# Side-chain replacements in a minibinder against a bacterial protein

The target is a carboxymuconolactone decarboxylase family protein from Enterobacterales.

Target sequence: MGYRLNYGRTSPDGVLAFCEVDAYLNQSDLEETLIDLVYLRVSQLNGCAYCTDLHIRMLTKDGLNAGKLAMVQVWAFTEGLFSPKEKAALAWAEHITLIHNATLRHEQAPNLSEFFTDKELCDLTLAIGLMNAYNRLAVSFRNAPHAATECQNCL

Starting binder sequence: SVFSLEEALYFFILGLRFIAKVAKKLGDPESPLAQKTRKRALALARKALKDEDDDAMKKLFEALLKYGEETGEENADFAKEFRAGLKRAN

Here is the predicted structure of the unmutated complex.
């Protein structure tokens, strides 16, 4: 069984409204690759296999180096793979997605004004919020990632 | 259905990005053609999701490929995806 609930069939207009937010973000001043890196990291944090697979495919199609792609999950421990702006965006993605942990630890929010205008920071935060919403739908109602169903020799 | 929910969303998101990128590249991010294509793509995606309708997916690929032809982007990497999707739909 591929779903506990097929949310695309049940609430198509709601799911497509989320897609319109993605379309807005892709016309914003934020770089598409930066948005997709943030989407991938949020999806990894939330354990969303579907969304992780989707954004790996998108980043691969955009020509991201495979080594860089593999290191997104440990971006903070790398040198020379992610720009300071990319590291700031990834840190922000983690801060917002793990807000419960930040609150319990009394962590200060990263200062991103060196790298982002107010509009860019707001749009980046919208992107993080959007991906968290997609992740919650997929994790709650899906059972299988796209990549796993296509691979015959993975095990 | 030939296309899973994940695949339908993948192609729709890819389609929206294609429409937007081409419009921006041509210096008219709010072009009437881009707006018309986006509206049609949304209606087809809705039908594909709600009805699990492979014919709606076929029409979505056709609409996106027609947009590529009308804007001179028929050889974009996005168009290759839509041609592969159309082949699966047929």
């Amino acid at each position: 069984m591929g779903y506990r609930l097929n949310y695309g069939r049940t609430s198509p207009d709601g799911v497509l409204a989320f897609c319109e937010v993605d379309a807005y973000l892709n016309q914003s001043d934020l770089e598409e690759t930066l948005i997709d890196l943030v989407y991938l990291r949020v999806s990894q944090l939330n354990g969303c296999a579907y969304c992780t697979d989707l954004h790996i495919r998108m980043l691969t199609k955009d020509g991201l180096n495979a080594g860089k792609l593999a290191m997104v999950q440990v971006w903070a421990f790398t040198e020379g793979l992610f720009s300071p702006k990319e590291k700031a965006a990834l840190a922000w993605a983690e801060h917002i997605t793990l807000i419960h942990n930040a609150t319990l630890r009394h962590e200060q929010a990263p200062n991103l004004s060196e790298f982002f205008t107010d509009k860019e920071l707001c749009d980046l935060t919208l992107a993080i919020g959007l991906m968290n919403a997609y992740n919650r739908l997929a994790v709650s109602f899906r059972n299988a990632p796209h990549a796993a169903t296509e691979c015959q020799n993975c095990l | 259905s030939v296309f899973s929910l994940e695949e339908a969303l993948y192609f729709f998101i890819l389609g929206l990005r294609f429409i937007a990128k081409v419009a921006k590249k041509l210096g008219d991010p709010e072009s009437p053609l881009a707006q018309k294509t986006r509206k049609r793509a949304l209606a087809l995606a809705r039908k594909a999701l709600k009805d699990e309708d492979d014919d709606a997916m076929k029409k979505l690929f056709e609409a996106l490929l027609k947009y590529g032809e009308e804007t001179g982007e028929e050889n974009a990497d996005f168009a290759k995806e839509f041609r592969a999707g159309l082949k699966r739909a047929n």

All structures and outcomes here are computed predictions, untested by experiment.

1. What's the binding verdict on Glu6Phe/Lys50Asp? Unfavorable: predicted binding is weaker than for the starting design, which remains the parent, the best design so far. Binder Glu6 makes a backbone hydrogen bond with target Tyr50 and a salt bridge with Arg142; phenylalanine gives up both to lie against the target's Tyr50, Leu54, Arg57 and His146. Binder Lys50 rests on target Pro12, which the shorter aspartate only grazes. Either replacement could be responsible.

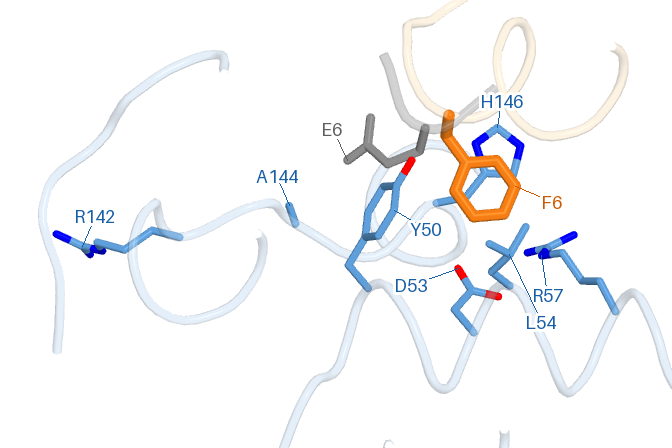
Glu6Phe, with the old side chain in gray, the new one in orange, and target residues including Tyr50, Leu54, Arg57 and Arg142 in blue. These views use one predicted model apiece and draw its polar contacts as dashes; the description keeps to bonds found in a majority of the models.

2. Is Leu9Lys/Glu52Gln predicted to be the better binder? No, it is predicted to be worse. Binder Leu9 touches target Val15, whereas lysine merely brushes target Tyr7 and Tyr50. At binder position 52, the hydrogen bond moves from target Asn6 to Arg9. A charge in the largely nonpolar surroundings of position 9 is a plausible cost, though the pair cannot be separated.

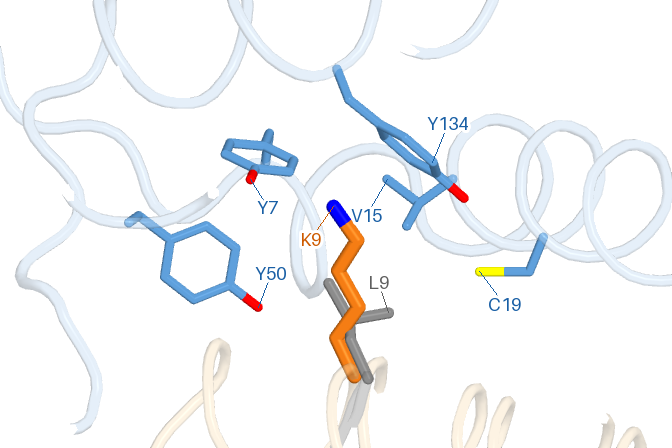
Leu9Lys with target Tyr7, Val15, Cys19, Tyr50 and Tyr134.

3. Compared with the parent, does Arg17Leu improve binding? No, modelled binding is on a par, and the parent stays. Binder Arg17 forms salt bridges with target Asp22, Glu32 and Asp36 and a hydrogen bond with Asn26. Leucine sits instead against the target's Ala23, Asn26 and Gln27, and binder Lys21 loses its bridge to target Glu32. The new packing may compensate, and salt bridges often yield little net benefit because their charges must shed water to pair.

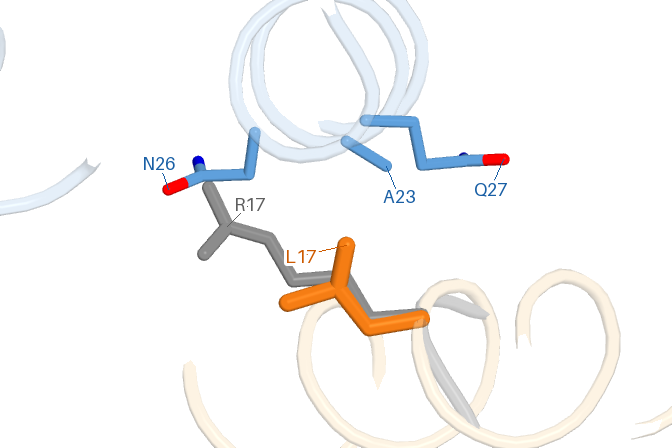
Arg17Leu, with the old binder laid onto the new pose, beside target Ala23, Asn26 and Gln27.

4. Does Glu6Asp/Arg17His gain or lose affinity? It is predicted to lose a great deal. Binder Asp6 keeps the links to target Tyr50 and Arg142 and adds a hydrogen bond to Tyr3. Binder His17 lies against target Glu32 and Met58 without arginine's salt bridges, but leucine lacked those too and did no harm. Binder Leu5, Leu9 and Ala20 also lose contacts, so the pair may seat the first helix less well.

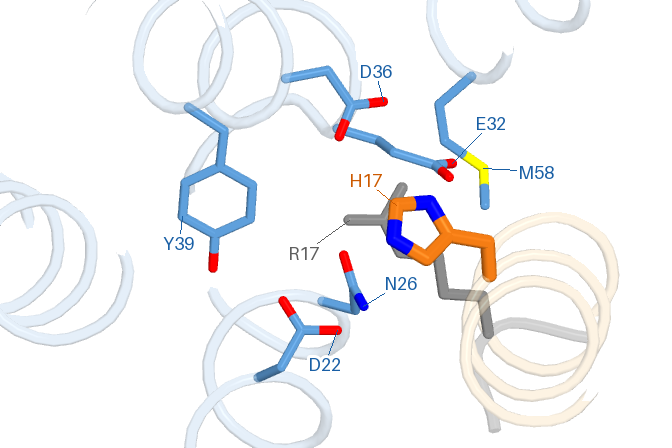
Arg17His with target residues including Asp22, Glu32, Asp36 and Met58.

5. How does Glu6Ile/Ile13Met measure up to the parent? It probably matches it, and is not carried forward. Binder Ile6 trades glutamate's polar links for nonpolar contact with target Tyr50 and Leu54. Binder Met13 still touches target Met58, while exchanging Cys19 for Asp22. The salt bridge at position 6 thus seems dispensable, which suggests that its loss alone does not explain the first variant.

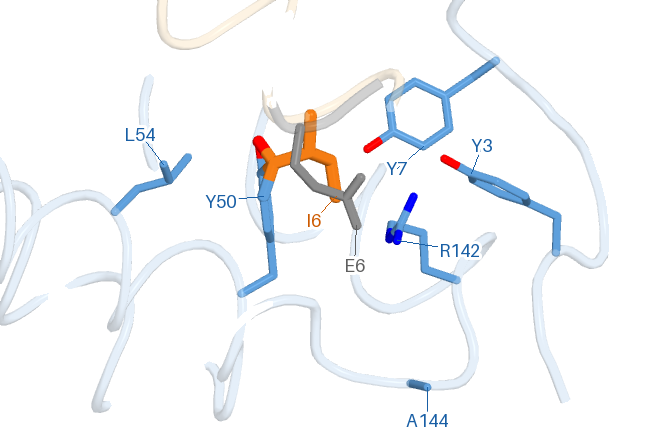
Glu6Ile with target residues including Tyr50, Leu54 and Arg142.

6. What's the verdict on Ile13Gln/Glu52Arg? Unfavorable, with weaker binding expected. Binder Ile13 nestles against target Cys19 and Met58; glutamine leaves both and hydrogen-bonds to target Asp22. Binder Arg52 loses the bond to target Asn6 and finds no lasting partner. Since methionine was tolerated, position 13 may prefer a nonpolar side chain, but the charge reversal at 52 could matter as much.

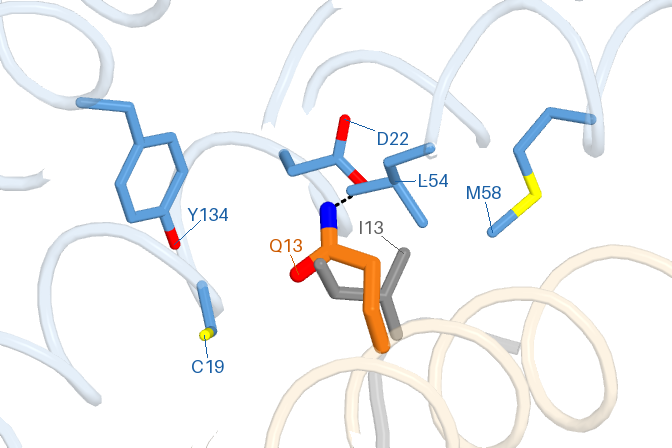
Ile13Gln with target residues including Cys19, Asp22 and Met58.

7. Is Glu81Gln predicted to bind better? No, it comes out comparable, so glutamate stays. Binder Glu81 both leans on target Lys61 and pairs with its charge. Glutamine, similar in shape but neutral, keeps the contact without the salt bridge, suggesting that this bridge contributes little.

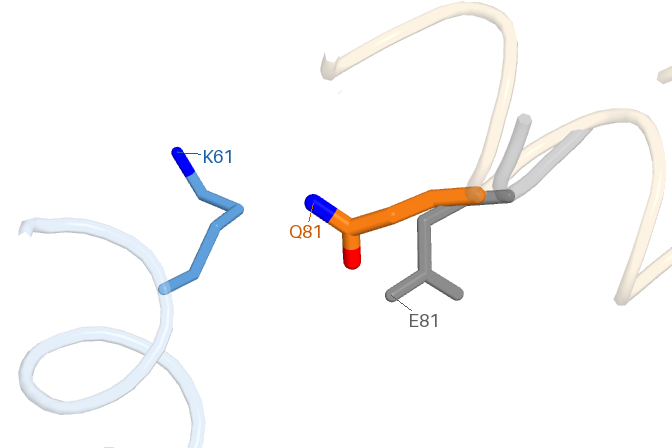
Glu81Gln with target Lys61.

8. Does Phe12Leu/Arg38Lys improve on the parent's binding? Yes, predicted binding improves, and this variant becomes the parent. Binder Leu12 touches target Leu16 and Cys19, as phenylalanine did. Binder Lys38 preserves the salt bridge to target Glu20 and now also lies against that residue, as does binder Leu42. Binder Lys24 gains a hydrogen bond to the backbone of target Ser28, while some other first-helix contacts disappear. Smaller side chains may let the helices settle more comfortably, though neither replacement can be credited alone.

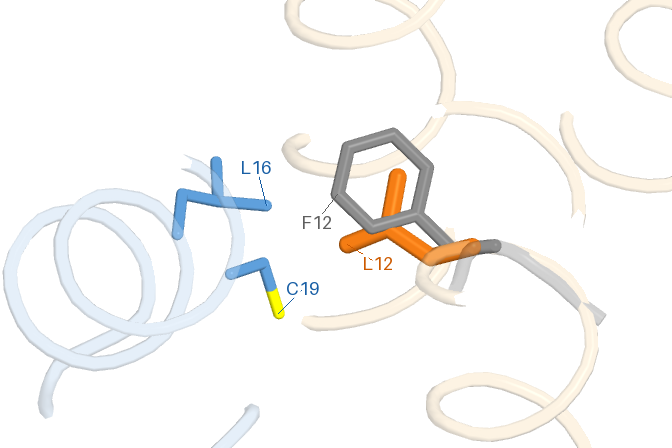
Phe12Leu with target Leu16 and Cys19.

9. Does Lys50Asn gain or lose affinity? It loses affinity in the prediction. Asparagine retains lysine's contact with target Pro12 and adds a backbone hydrogen bond with target Arg9, so the contacts do not explain the decline. Still, both variants that shorten binder Lys50 and remove its positive charge fare worse.

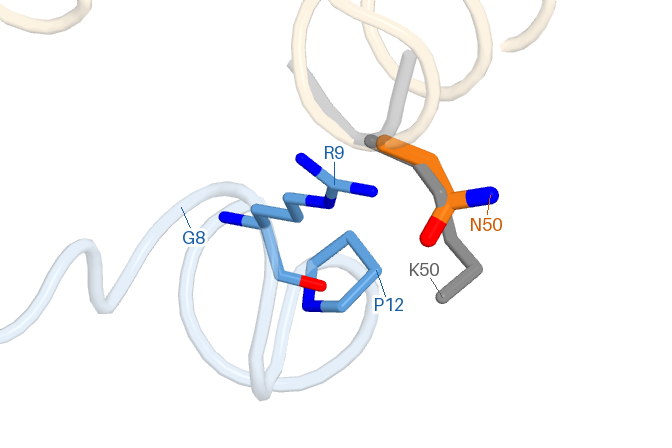
Lys50Asn with target Gly8, Arg9 and Pro12.

10. How does Leu49Ser compare with the parent? It probably underperforms, and by a wide margin. Binder Leu49 covers target Gly8 and Leu16, whereas serine scarcely reaches the target's Gly8, Arg9 and Pro12. Binder Lys24 and Lys38 also lose their links to target Ser28 and Glu20, respectively. A small polar side chain likely leaves a nonpolar patch uncovered, and the other losses suggest that this leucine helps position the whole binder.

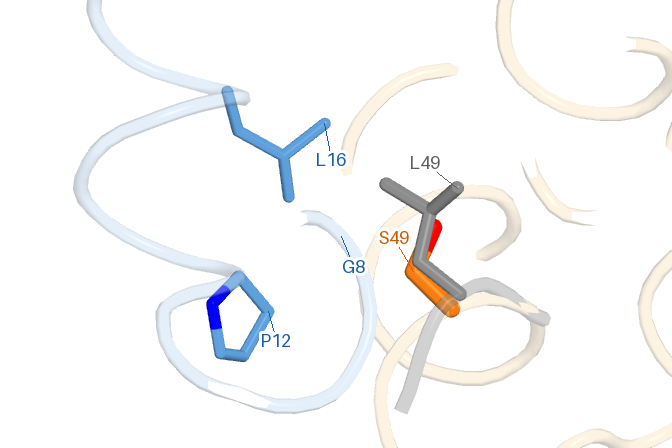
Leu49Ser with target Gly8, Pro12 and Leu16.

11. What's the binding verdict on Leu16Val/Arg46Ile? Unfavorable: computed binding is far weaker. At binder position 16, contact moves from target Cys19 to Ala23, and valine is less suited to a helix than leucine. Binder Ile46 still meets target Pro12 and Leu16, but loses arginine's contact and salt bridge with target Asp13. Leaving that acid unpaired may be costly, although the share of each replacement is unknown.

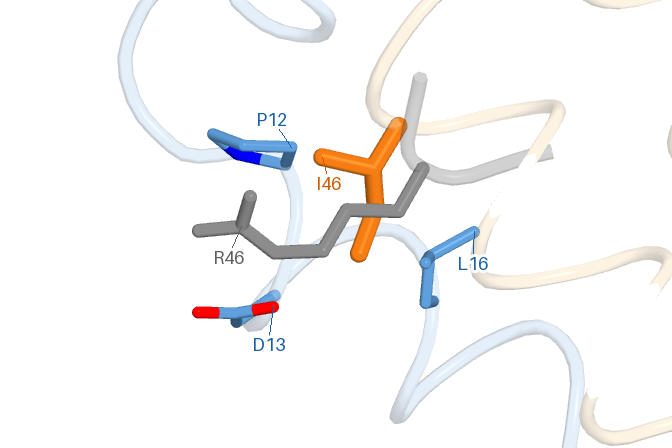
Arg46Ile with target Pro12, Asp13 and Leu16.

12. Is Phe78Asp predicted to be the better binder? Yes, and it becomes the parent. Binder Phe78, on the fourth helix, has no persistent contact with the target, while aspartate forms a salt bridge with target Lys61. Binder Arg17 and Ala20 also gain packing against target Asp22 and Ala23, respectively. The benefit plausibly comes from putting a complementary charge where the ring offered the target little.

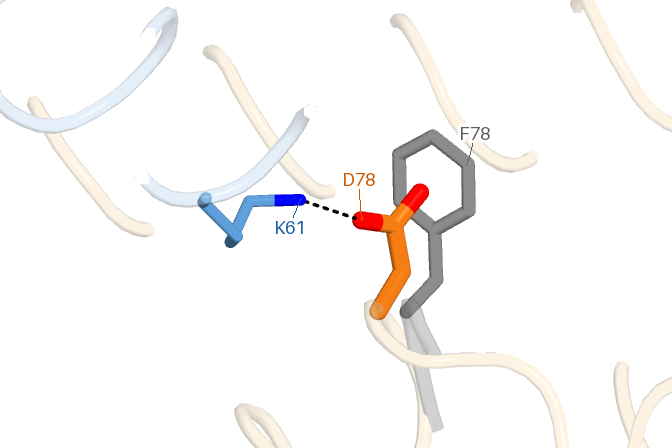
Phe78Asp with target Lys61.

13. Against this parent, does Ala76Ser/Asp77Ser improve binding? Yes, modelled binding improves, and both replacements are carried forward. Binder position 76, in a loop, has no lasting target contact either way. Binder Asp77 only skims target Lys61, whereas serine rests against it and hydrogen-bonds to both Lys61 and Asp62. A neutral hydroxyl can donate and accept hydrogen bonds, so it may suit these opposite charges better than an acid does. Binder Lys24 also gains a salt bridge to target Asp29, and an indirect contribution from binder Ser76 remains possible.

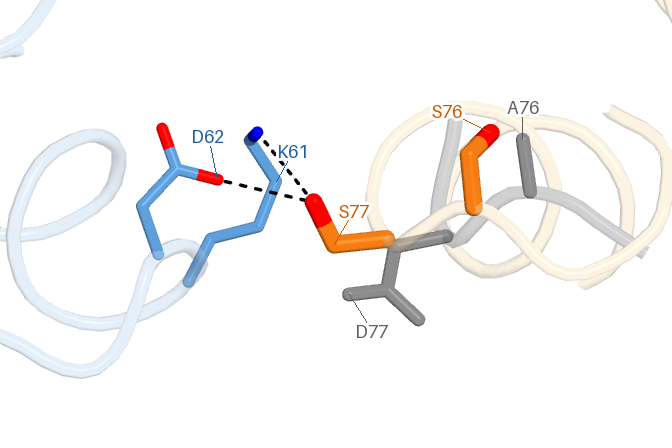
Ala76Ser/Asp77Ser with target Lys61 and Asp62.

14. Does Leu9Val/Tyr10Trp gain or lose affinity? It is expected to lose affinity. Binder Leu9 now rests on target Tyr7, and the shorter valine makes only glancing contacts with the target's Val15, Tyr50 and Tyr134. Binder Trp10 keeps tyrosine's partners, target Leu54, Arg57 and Met58, but binder Ser77 loses its bond to target Asp62, and binder Lys24 its bridge to target Asp29. Too little reach at position 9 or too much bulk at 10 could account for this.

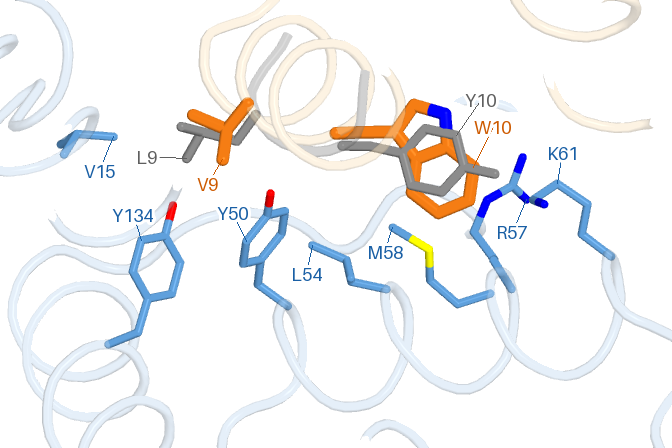
Leu9Val/Tyr10Trp with target residues including Val15, Tyr50, Leu54, Arg57 and Met58.

15. How does Glu7Tyr/Lys24Tyr fare against the parent? It probably matches it, and the parent is kept. Binder Glu7 hardly reaches target His146, while tyrosine hydrogen-bonds to target Glu150. Binder Tyr24 stays against target Gln27, loses lysine's bonds to the backbone of Gln27 and Ser28, and meets target Asp29 with a hydrogen bond in place of a salt bridge. Gains and losses may cancel, or both may be small.

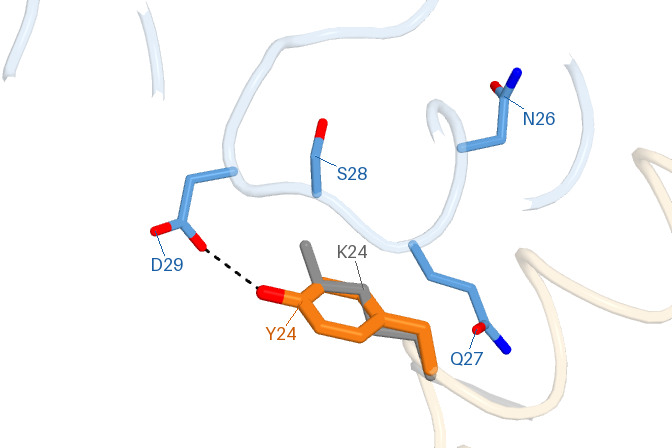
Lys24Tyr with target Asn26, Gln27, Ser28 and Asp29.

The best design of the series carries Phe12Leu/Arg38Lys/Ala76Ser/Asp77Ser/Phe78Asp. It is predicted to bind far better than the start, and its interface is modelled with confidence.

Its sequence: SVFSLEEALYFLILGLRFIAKVAKKLGDPESPLAQKTKKRALALARKALKDEDDDAMKKLFEALLKYGEETGEENSSDAKEFRAGLKRAN

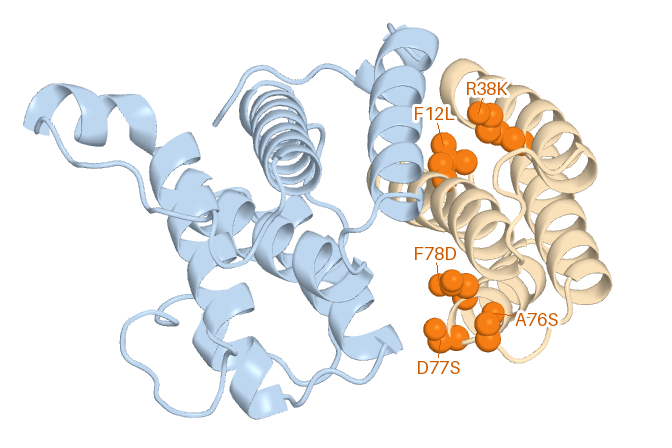
The whole final complex, with the target in pale blue, the binder in pale orange, and side chains that differ from the start as orange spheres.

What, then, does this target want from a binder? The predictions favor a largely nonpolar face on the first two helices. The clearest case is binder Leu49, over target Gly8, Pro12 and Leu16. On the less direct evidence of paired replacements, they also favor leucine at binder positions 9, 12 and 16, tyrosine at 10, and isoleucine or methionine at 13, the last two positions meeting target Met58.

Around that face, the favored design sets binder Lys38 against target Glu20, binder Arg46 against target Asp13, binder Lys50 on target Pro12, and binder Glu52 beside target Asn6 and Arg9. Near target Lys61 and Asp62, the predictions favor an acid at binder position 78 and serine at 77, the latter tested only alongside serine at 76. Salt bridges differ in worth: those of binder Glu6, Arg17, Lys24 and Glu81 can be traded away in some variants with no predicted loss.

The predictions argue against a small polar residue at binder position 49 and a short polar one at 50. With less certainty about the individual cause, they also disfavor lysine or valine at 9, tryptophan at 10, glutamine at 13 and removal of the acid at 52. The pairs most strongly disfavored are Glu6Asp/Arg17His and Leu16Val/Arg46Ile.